Substitutions in a nanobody against an Mrr-like domain

The target was a bacterial restriction system protein containing an Mrr-like N-terminal domain.

Target sequence: MAMPDFQAVMLPLLTLVSDGKEYRFRDVVETLAQHFELSEEERLELLPSGKAPEFANRVGWATTHLSKARLIERPRRGYLRITERGLSLPGKDRSS

Starting nanobody, numbered sequentially along the chain: QVQLVESGGGLVQAGGSLRLSCAASGRTIFLVYMGWFRQAPGKEREIVGAINLFTGKTYYADSVRGRVTISRDYAQNTVYLQMNSLKPEDTAVYYCAAGTSLDPKAMTRIDAYDYWGQGTQVTVSS

Backbone model:
């Protein structure tokens, strides 16, 4: 499966929101799906439960981890924004 | 702020090989792709190839198809350009560049690159 796991989504997600603007979660999912060049099959793939698309769920996990680390915040329901802490992260010299 | 430093340029005979390196430093966490460009005297700067740092996908210009390979060292924030079967037409200043757009086609467009190195000269003699 070429679909990235949630850990692989975390840095691209931070990069997407690194201009400091607010982003709707659905738009983040779509932009990241385009970034990873997901096929139509991958975009339509559902969780085993059938409740939601698999990729959107992985973006949700990435969002949760970044929020727990205080790197992003939810200024309102369904929206994401990078925090000052997220903007101040030092560059990673060797492991990006 | 990101700094890019190229190395590995020099004089080489036609048919030879050369490996260029580009080391990225500073706020590299948000770099999405790195690319190699070249500019021969009197010509416009043109893409040689690029690599997406998150996905590993590569792009190569038709003019170098089959003769170059871009690879990366994740631990060093370093990207390499391996050039083989060099021709006098490959003589140019080679530039490393980097950008932050998540559009997968951005790495093929020069206007999507925000950070540039100083360049390294490659001279291919006949």
């Amino acid at each position: 499966m070429a679909m990235p796991d949630f850990q692989a989504v975390m840095l691209p997600l931070l990069t997407l929101v690194s201009d400091g603007k607010e982003y709707r979660f659905r738009d983040v999912v779509e932009t990241l799906a385009q970034h990873f060049e997901l096929s139509e099959e991958e975009r339509l793939e559902l969780l085993p439960s059938g409740k939601a698309p698999e990729f959107a769920n992985r973006v949700g996990w990435a969002t949760t981890h970044l929020s727990k680390a205080r790197l992003i915040e939810r200024p309102r329901r369904g929206y994401l924004r990078i925090t000052e802490r997220g903007l101040s992260l030092p560059g990673k010299d060797r492991s990006s | 702020q990101v700094q890019l430093v190229e190395s590995g340029g020099g004089l080489v005979q036609a048919g030879g090989s050369l490996r260029l390196s580009c080391a990225a430093s500073g706020r590299t966490i948000f770099l999405v792709y790195m690319g190699w460009f070249r500019q021969a005297p009197g010509k416009e700067r043109e893409i040689v190839g690029a690599i997406n740092l998150f996905t590993g996908k590569t792009y190569y210009a038709d003019s170098v198809r089959g003769r170059v390979t871009i690879s990366r060292d994740y631990a060093q924030n370093t990207v390499y350009l391996q050039m083989n079967s060099l021709k006098p037409e490959d003589t140019a200043v080679y530039y490393c560049a980097a950008g932050t757009s998540l559009d997968p086609k951005a790495m093929t467009r020069i206007d999507a690159y925000d950070y540039w190195g100083q360049g390294t000269q490659v001279t291919v003699s006949s």

All structures and outcomes described here came from a prediction model and may not reflect real binding.

The first round tested V32N+L53Y. Binder V32 in CDR1 grazed target T15 and H35, while L53 in CDR2 made no lasting contact. Set against the starting design, the variant was predicted to be a much weaker binder. It could not be placed reliably on the target, and the slight original contacts did not explain why.

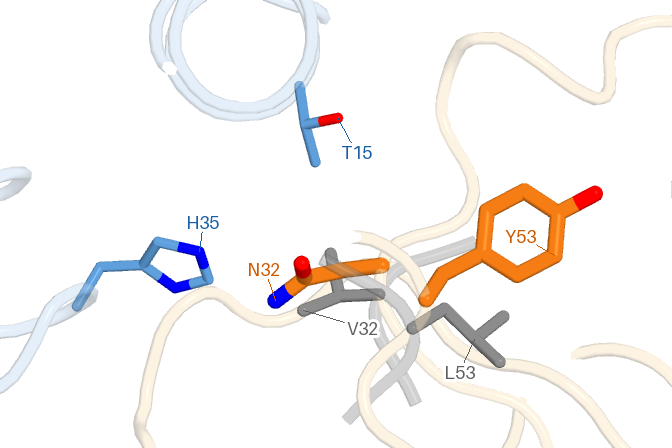
V32N+L53Y with target T15 and H35, showing old side chains in gray, new ones in orange and target residues in blue. Dashes in these pictures mark polar contacts in a single prediction; a bond that most other predictions lack is treated as absent in the text.

Round two tested G26A+F30L in CDR1. G26 brushed the target loop at G91, K92 and D93, and F30 lay against target L14, T15 and S18. This variant was a much weaker predicted binder than the starting design. No reliable binding geometry emerged. Leucine may have covered the helix less well than the aromatic ring, although alanine could also have restricted the binder's loop.

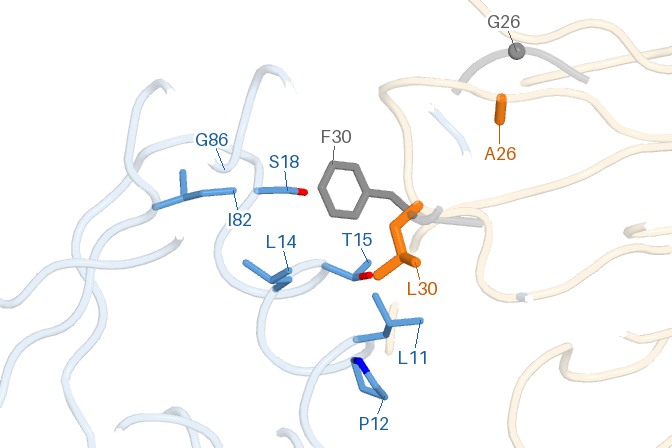
G26A+F30L, overlaid on the earlier pose, near target L14, T15 and S18.

Round three made L102P in CDR3. The leucine rested on target L16 and H35, and its backbone formed a hydrogen bond with H35. With L102P applied, predicted binding was greatly reduced, and the complex became uncertain. Proline is shorter, lacks an amide hydrogen and constrains the backbone, so it probably disturbed both the packing and the hydrogen bond.

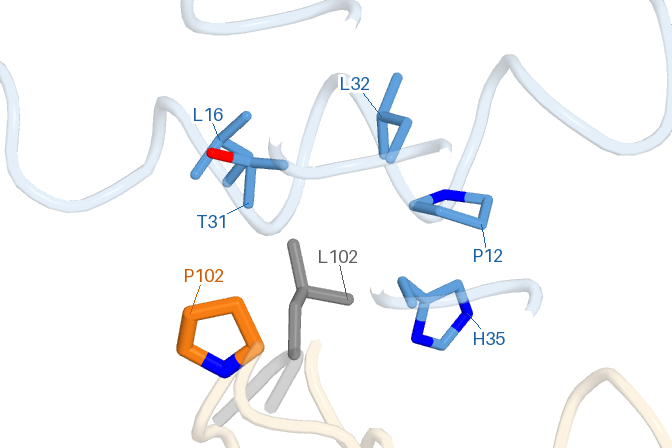
L102P, overlaid on the earlier pose, near target P12, L16 and H35.

Round four combined G26L+K57M. G26 lay at the edge of the target's G91 to D93 loop, and K57 in CDR2 formed a salt bridge with target E37. Compared with the starting design, the variant was expected to bind far more weakly, and it had no dependable pose. Methionine cannot form a salt bridge, but crowding by the new leucine was also a possible cause.

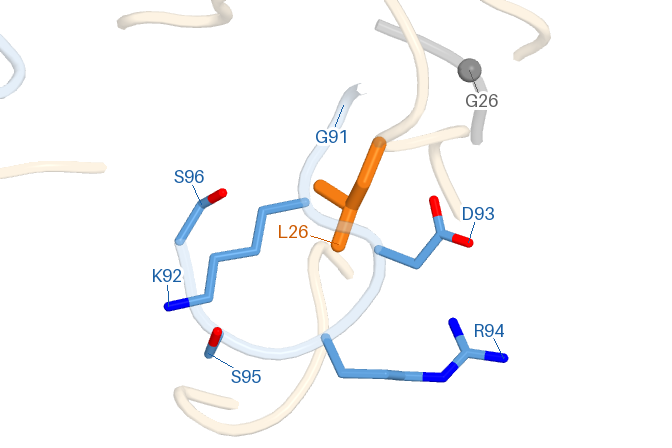
G26L, overlaid on the earlier pose, beside target G91 to S96.

Round five tested F30S+T55F. F30 covered target L14, T15 and S18, and T55 in CDR2 touched target F36. This variant was modelled as a much weaker binder than the starting design. Its position on the target was unresolved. Serine removed a broad nonpolar surface, while phenylalanine may have been too bulky beside F36.

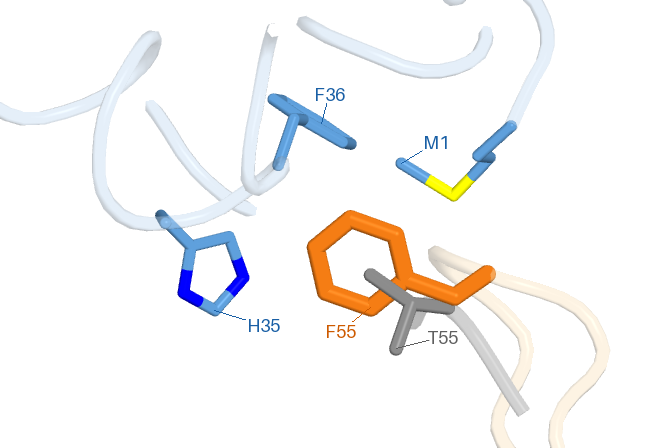
T55F with target M1, H35 and F36.

Round six introduced K57R+T100R. K57 paired with target E37, and T100 in CDR3 only skimmed target T15. With both applied, predicted binding was enhanced, and this became the best design so far. R57 kept the salt bridge, R100 formed a hydrogen bond with target S18, and binder P104 gained contact with target H35. The long arginine at 100 plausibly reached a polar partner that threonine could not, although the pair was not separated here.

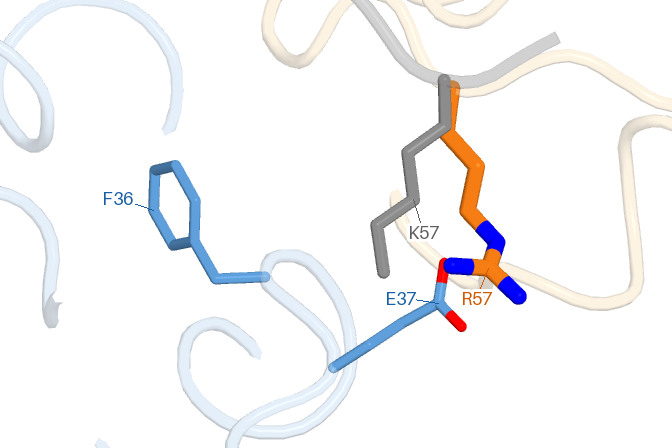
K57R with target F36 and E37.

Round seven tested I29V+L102H. I29 in CDR1 contacted target L11, L89 and G91, while L102 sat against target P12, L16 and H35. Set against the best design so far, the variant was a far weaker predicted binder, without a credible pose. A polar imidazole may have suited the largely nonpolar site at 102 poorly, though the shorter valine could have contributed.

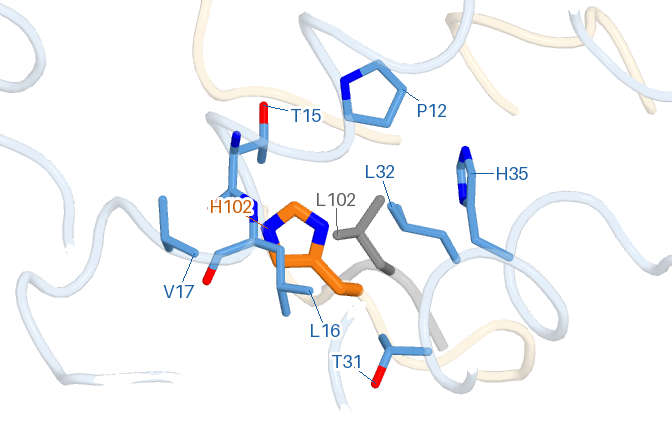
L102H, overlaid on the earlier pose, near target P12, L16 and H35.

Round eight made L102F+P104K in CDR3. L102 occupied the same site, and P104 lay against target Q34, H35 and E37. The variant was about equal to the best design so far in predicted binding and was not kept. F102 retained the leucine's packing partners and added target T15 and T31, whereas K104 made no steady contact. Binder N52 gained a hydrogen bond to target H35, and binder F54 and R57 reached target T15 and M1, respectively. These gains may have offset the loss of the proline's contacts.

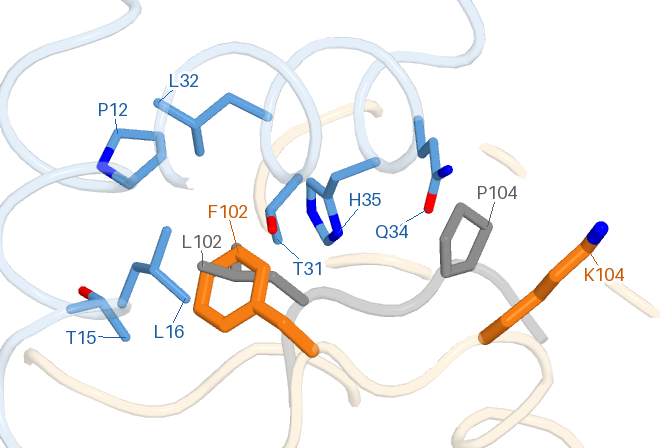
L102F+P104K with target residues including L16, T31, Q34 and H35.

Round nine tested I29V+F54H. I29 touched target L11, L89 and G91, and F54 in CDR2 rested on target L11, P12 and H35. With these substitutions, binding was predicted to be greatly enhanced, and both were carried forward. V29 shifted to target P90 and G91. H54 lay against target P12, T15 and H35 and formed a hydrogen bond with H35. Histidine probably suited this partly polar site by combining a flat ring with a hydrogen-bonding group, although the valine's share was unknown.

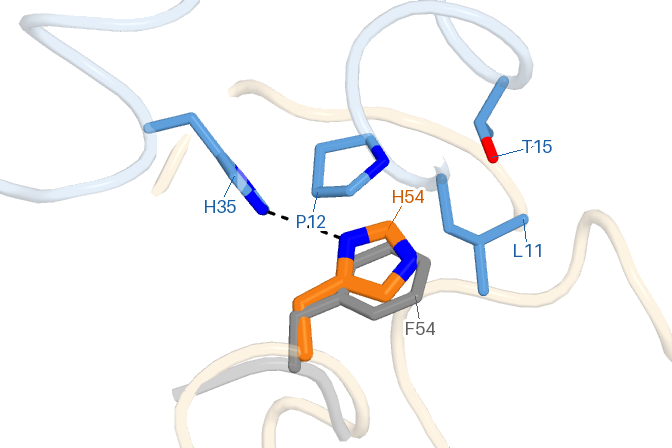
F54H with target L11, P12, T15 and H35.

Round ten made K105R at a CDR3 position with no persistent target contact. Set against the best design so far, the variant was computed to be a roughly equivalent binder and was not retained. The arginine also stayed clear of the target, so exchanging one positive side chain for another presumably mattered little.

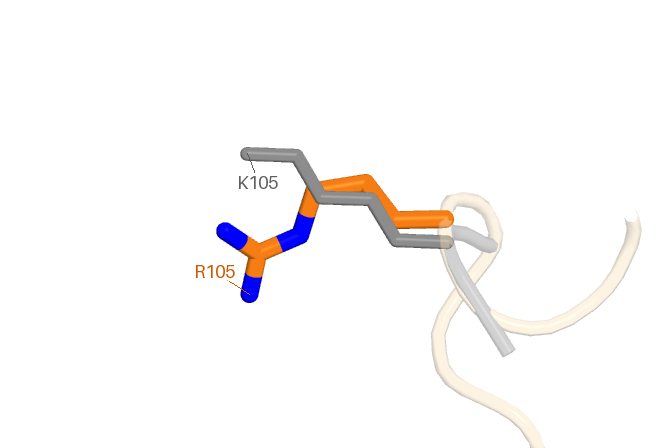
K105R, with no target residue close enough to be drawn.

Round eleven combined F30M+L102K. F30 lay on target L14, T15 and S18. L102 contacted target P12, T15, L16 and H35, with a backbone hydrogen bond to H35. The variant was a much weaker predicted binder than the best design so far and could not be positioned with confidence. Lysine brought a charge to a largely nonpolar site and methionine removed an aromatic ring, either of which could have been responsible.

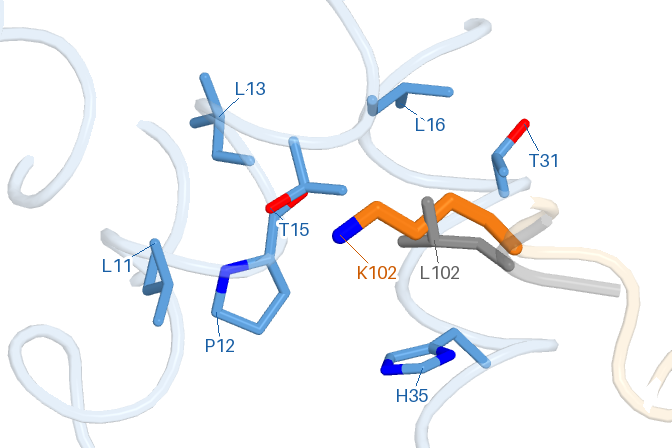
L102K, overlaid on the earlier pose, near target P12, T15, L16 and H35.

Round twelve tested H54F+T108P. H54 touched target P12, T15 and H35 and was hydrogen bonded to H35, while T108 in CDR3 had no regular target partner. With both applied, expected binding was sharply reduced. F54 contacted target L11, P12 and H35, and binder V29 also reached L11, but the hydrogen bond at 54 was gone. That loss was a likely cause, although P108, still away from the target, might have altered the loop.

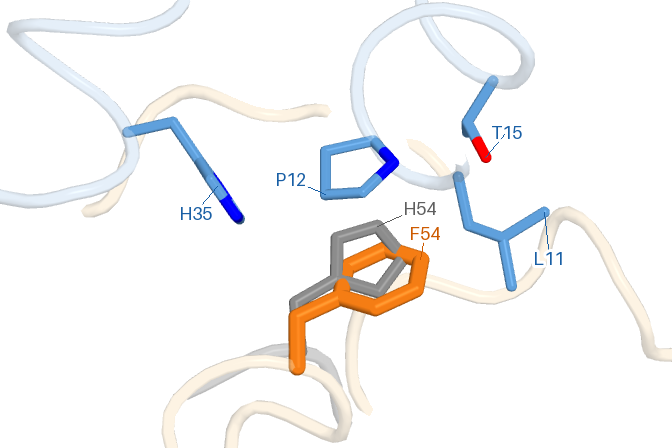
H54F with target L11, P12, T15 and H35.

Round thirteen tested F30L alone, replacing the ring that covered target L14, T15 and S18. Relative to the best design so far, the variant was predicted to bind more weakly. L30 only grazed T15 and S18. Binder V29 gained a backbone hydrogen bond to T15, but binder R100 lost its bond to S18 and P104 lost contact with target H35. The phenylalanine thus seemed both to cover the helix and to help hold CDR3 in position.

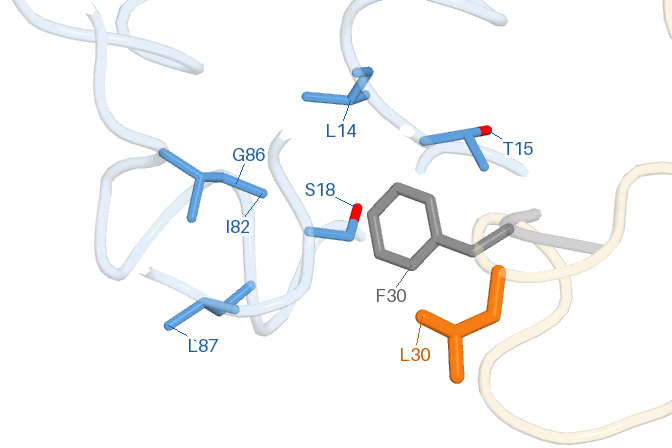
F30L with target residues including L14, T15 and S18.

Round fourteen introduced F30Y+P104I. F30 lay on the same helical patch, and P104 touched target Q34, H35 and E37. The variant was a weaker predicted binder than the best design so far. Y30 kept the ring's contacts and added a hydrogen bond to the backbone of target G86, while I104 kept H35 and E37 but lost Q34. Losing the proline's fit or burying the tyrosine hydroxyl may have cost more than the new bond supplied.

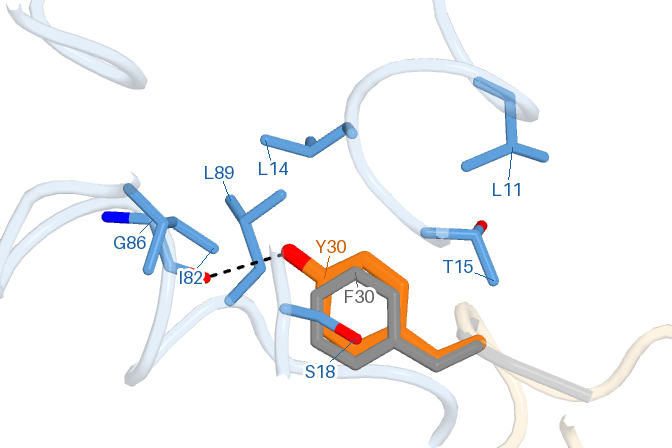
F30Y with target residues including L14, T15, S18 and G86.

Round fifteen made Y33H in CDR1, where the tyrosine had no sustained contact with the target. With Y33H applied, modelled binding was enhanced, and the variant became the best design so far. H33 made no sustained contact either, so the contacts did not explain the gain. An indirect effect on the neighboring loops was possible.

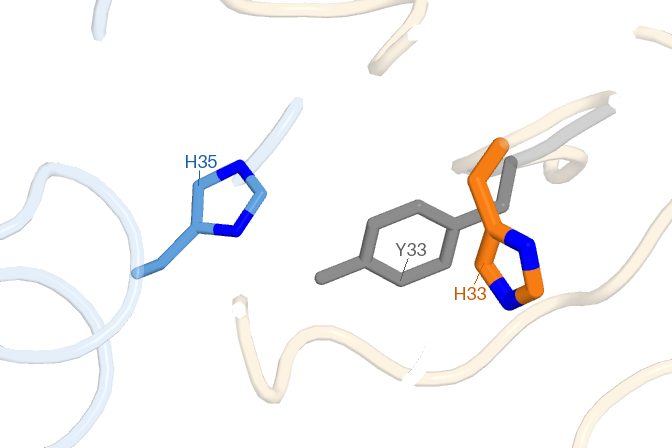
Y33H with target H35.

Round sixteen tested R57K. R57 touched target M1 and E37, formed a salt bridge with E37 and donated a hydrogen bond to the backbone of target F36. Set against the best design so far, the variant was an approximately equivalent predicted binder, and arginine stayed. K57 kept only the interactions with E37, suggesting that the charge pair was what mattered and that the gain in round six owed more to T100R.

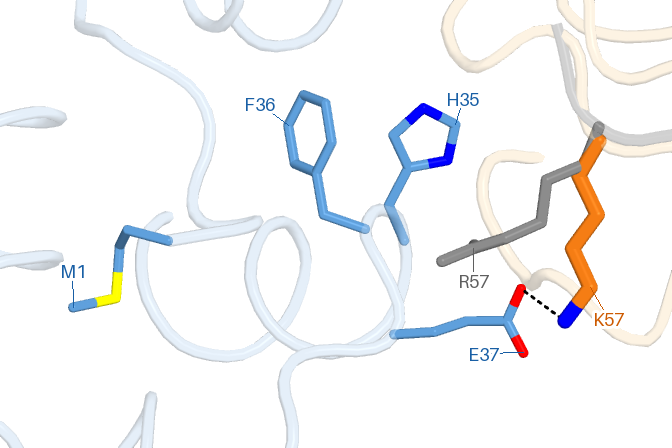
R57K with target M1, H35, F36 and E37.

Round seventeen combined H54F+P104R. H54 lay against target P12, T15 and H35 with its hydrogen bond to H35, and P104 contacted target Q34, H35 and E37. This variant was expected to bind much more weakly than the best design so far. F54 touched only target L11 and P12, and R104 only E37. Both positions had let go of H35, a plausible reason for the decline.

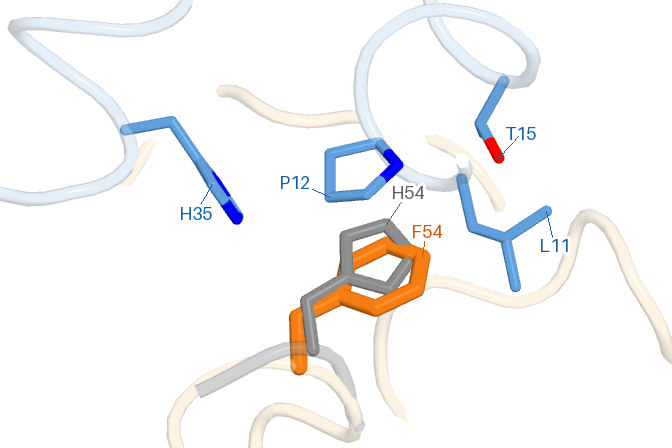
H54F with target L11, P12, T15 and H35.

The best design overall came from round fifteen and carried I29V+Y33H+F54H+K57R+T100R. It had a confidently modelled interface and was predicted to bind far better than the starting nanobody.

Final sequence: QVQLVESGGGLVQAGGSLRLSCAASGRTVFLVHMGWFRQAPGKEREIVGAINLHTGRTYYADSVRGRVTISRDYAQNTVYLQMNSLKPEDTAVYYCAAGRSLDPKAMTRIDAYDYWGQGTQVTVSS

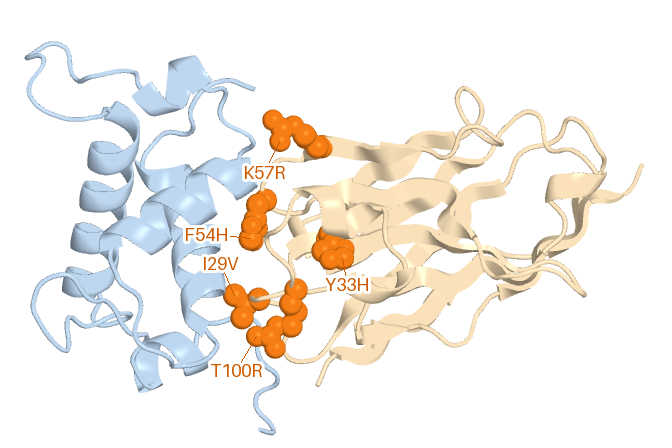
The final complex, with the target in pale blue, the binder in pale orange and the substituted side chains as orange spheres.

For this target, the predictions favored a binder that covered the helix from P12 to S18 and surrounded H35. Binder position 30 was best served by phenylalanine against target L14, T15 and S18. Position 102 called for a sizable nonpolar residue against target L16 and H35, leucine or possibly phenylalanine, with proline 104 beside it on target Q34, H35 and E37. Histidine at 54 supplied both packing and a hydrogen bond to target H35, and every comparison favored it over phenylalanine, though always alongside another substitution.

Around this core, the predictions favored arginine or lysine at binder position 57 for target E37, arginine at 100 for target S18 and, for unclear reasons, histidine at 33. Binder T55 stayed against target F36, and R27 bonded to the backbone of target L87. The clearest substitutions to avoid were proline at 102 and leucine at 30. Paired substitutions also cautioned against polar or charged residues at 102, other nonaromatic residues at 30, bulk at 55 and loss of the positive charge at 57.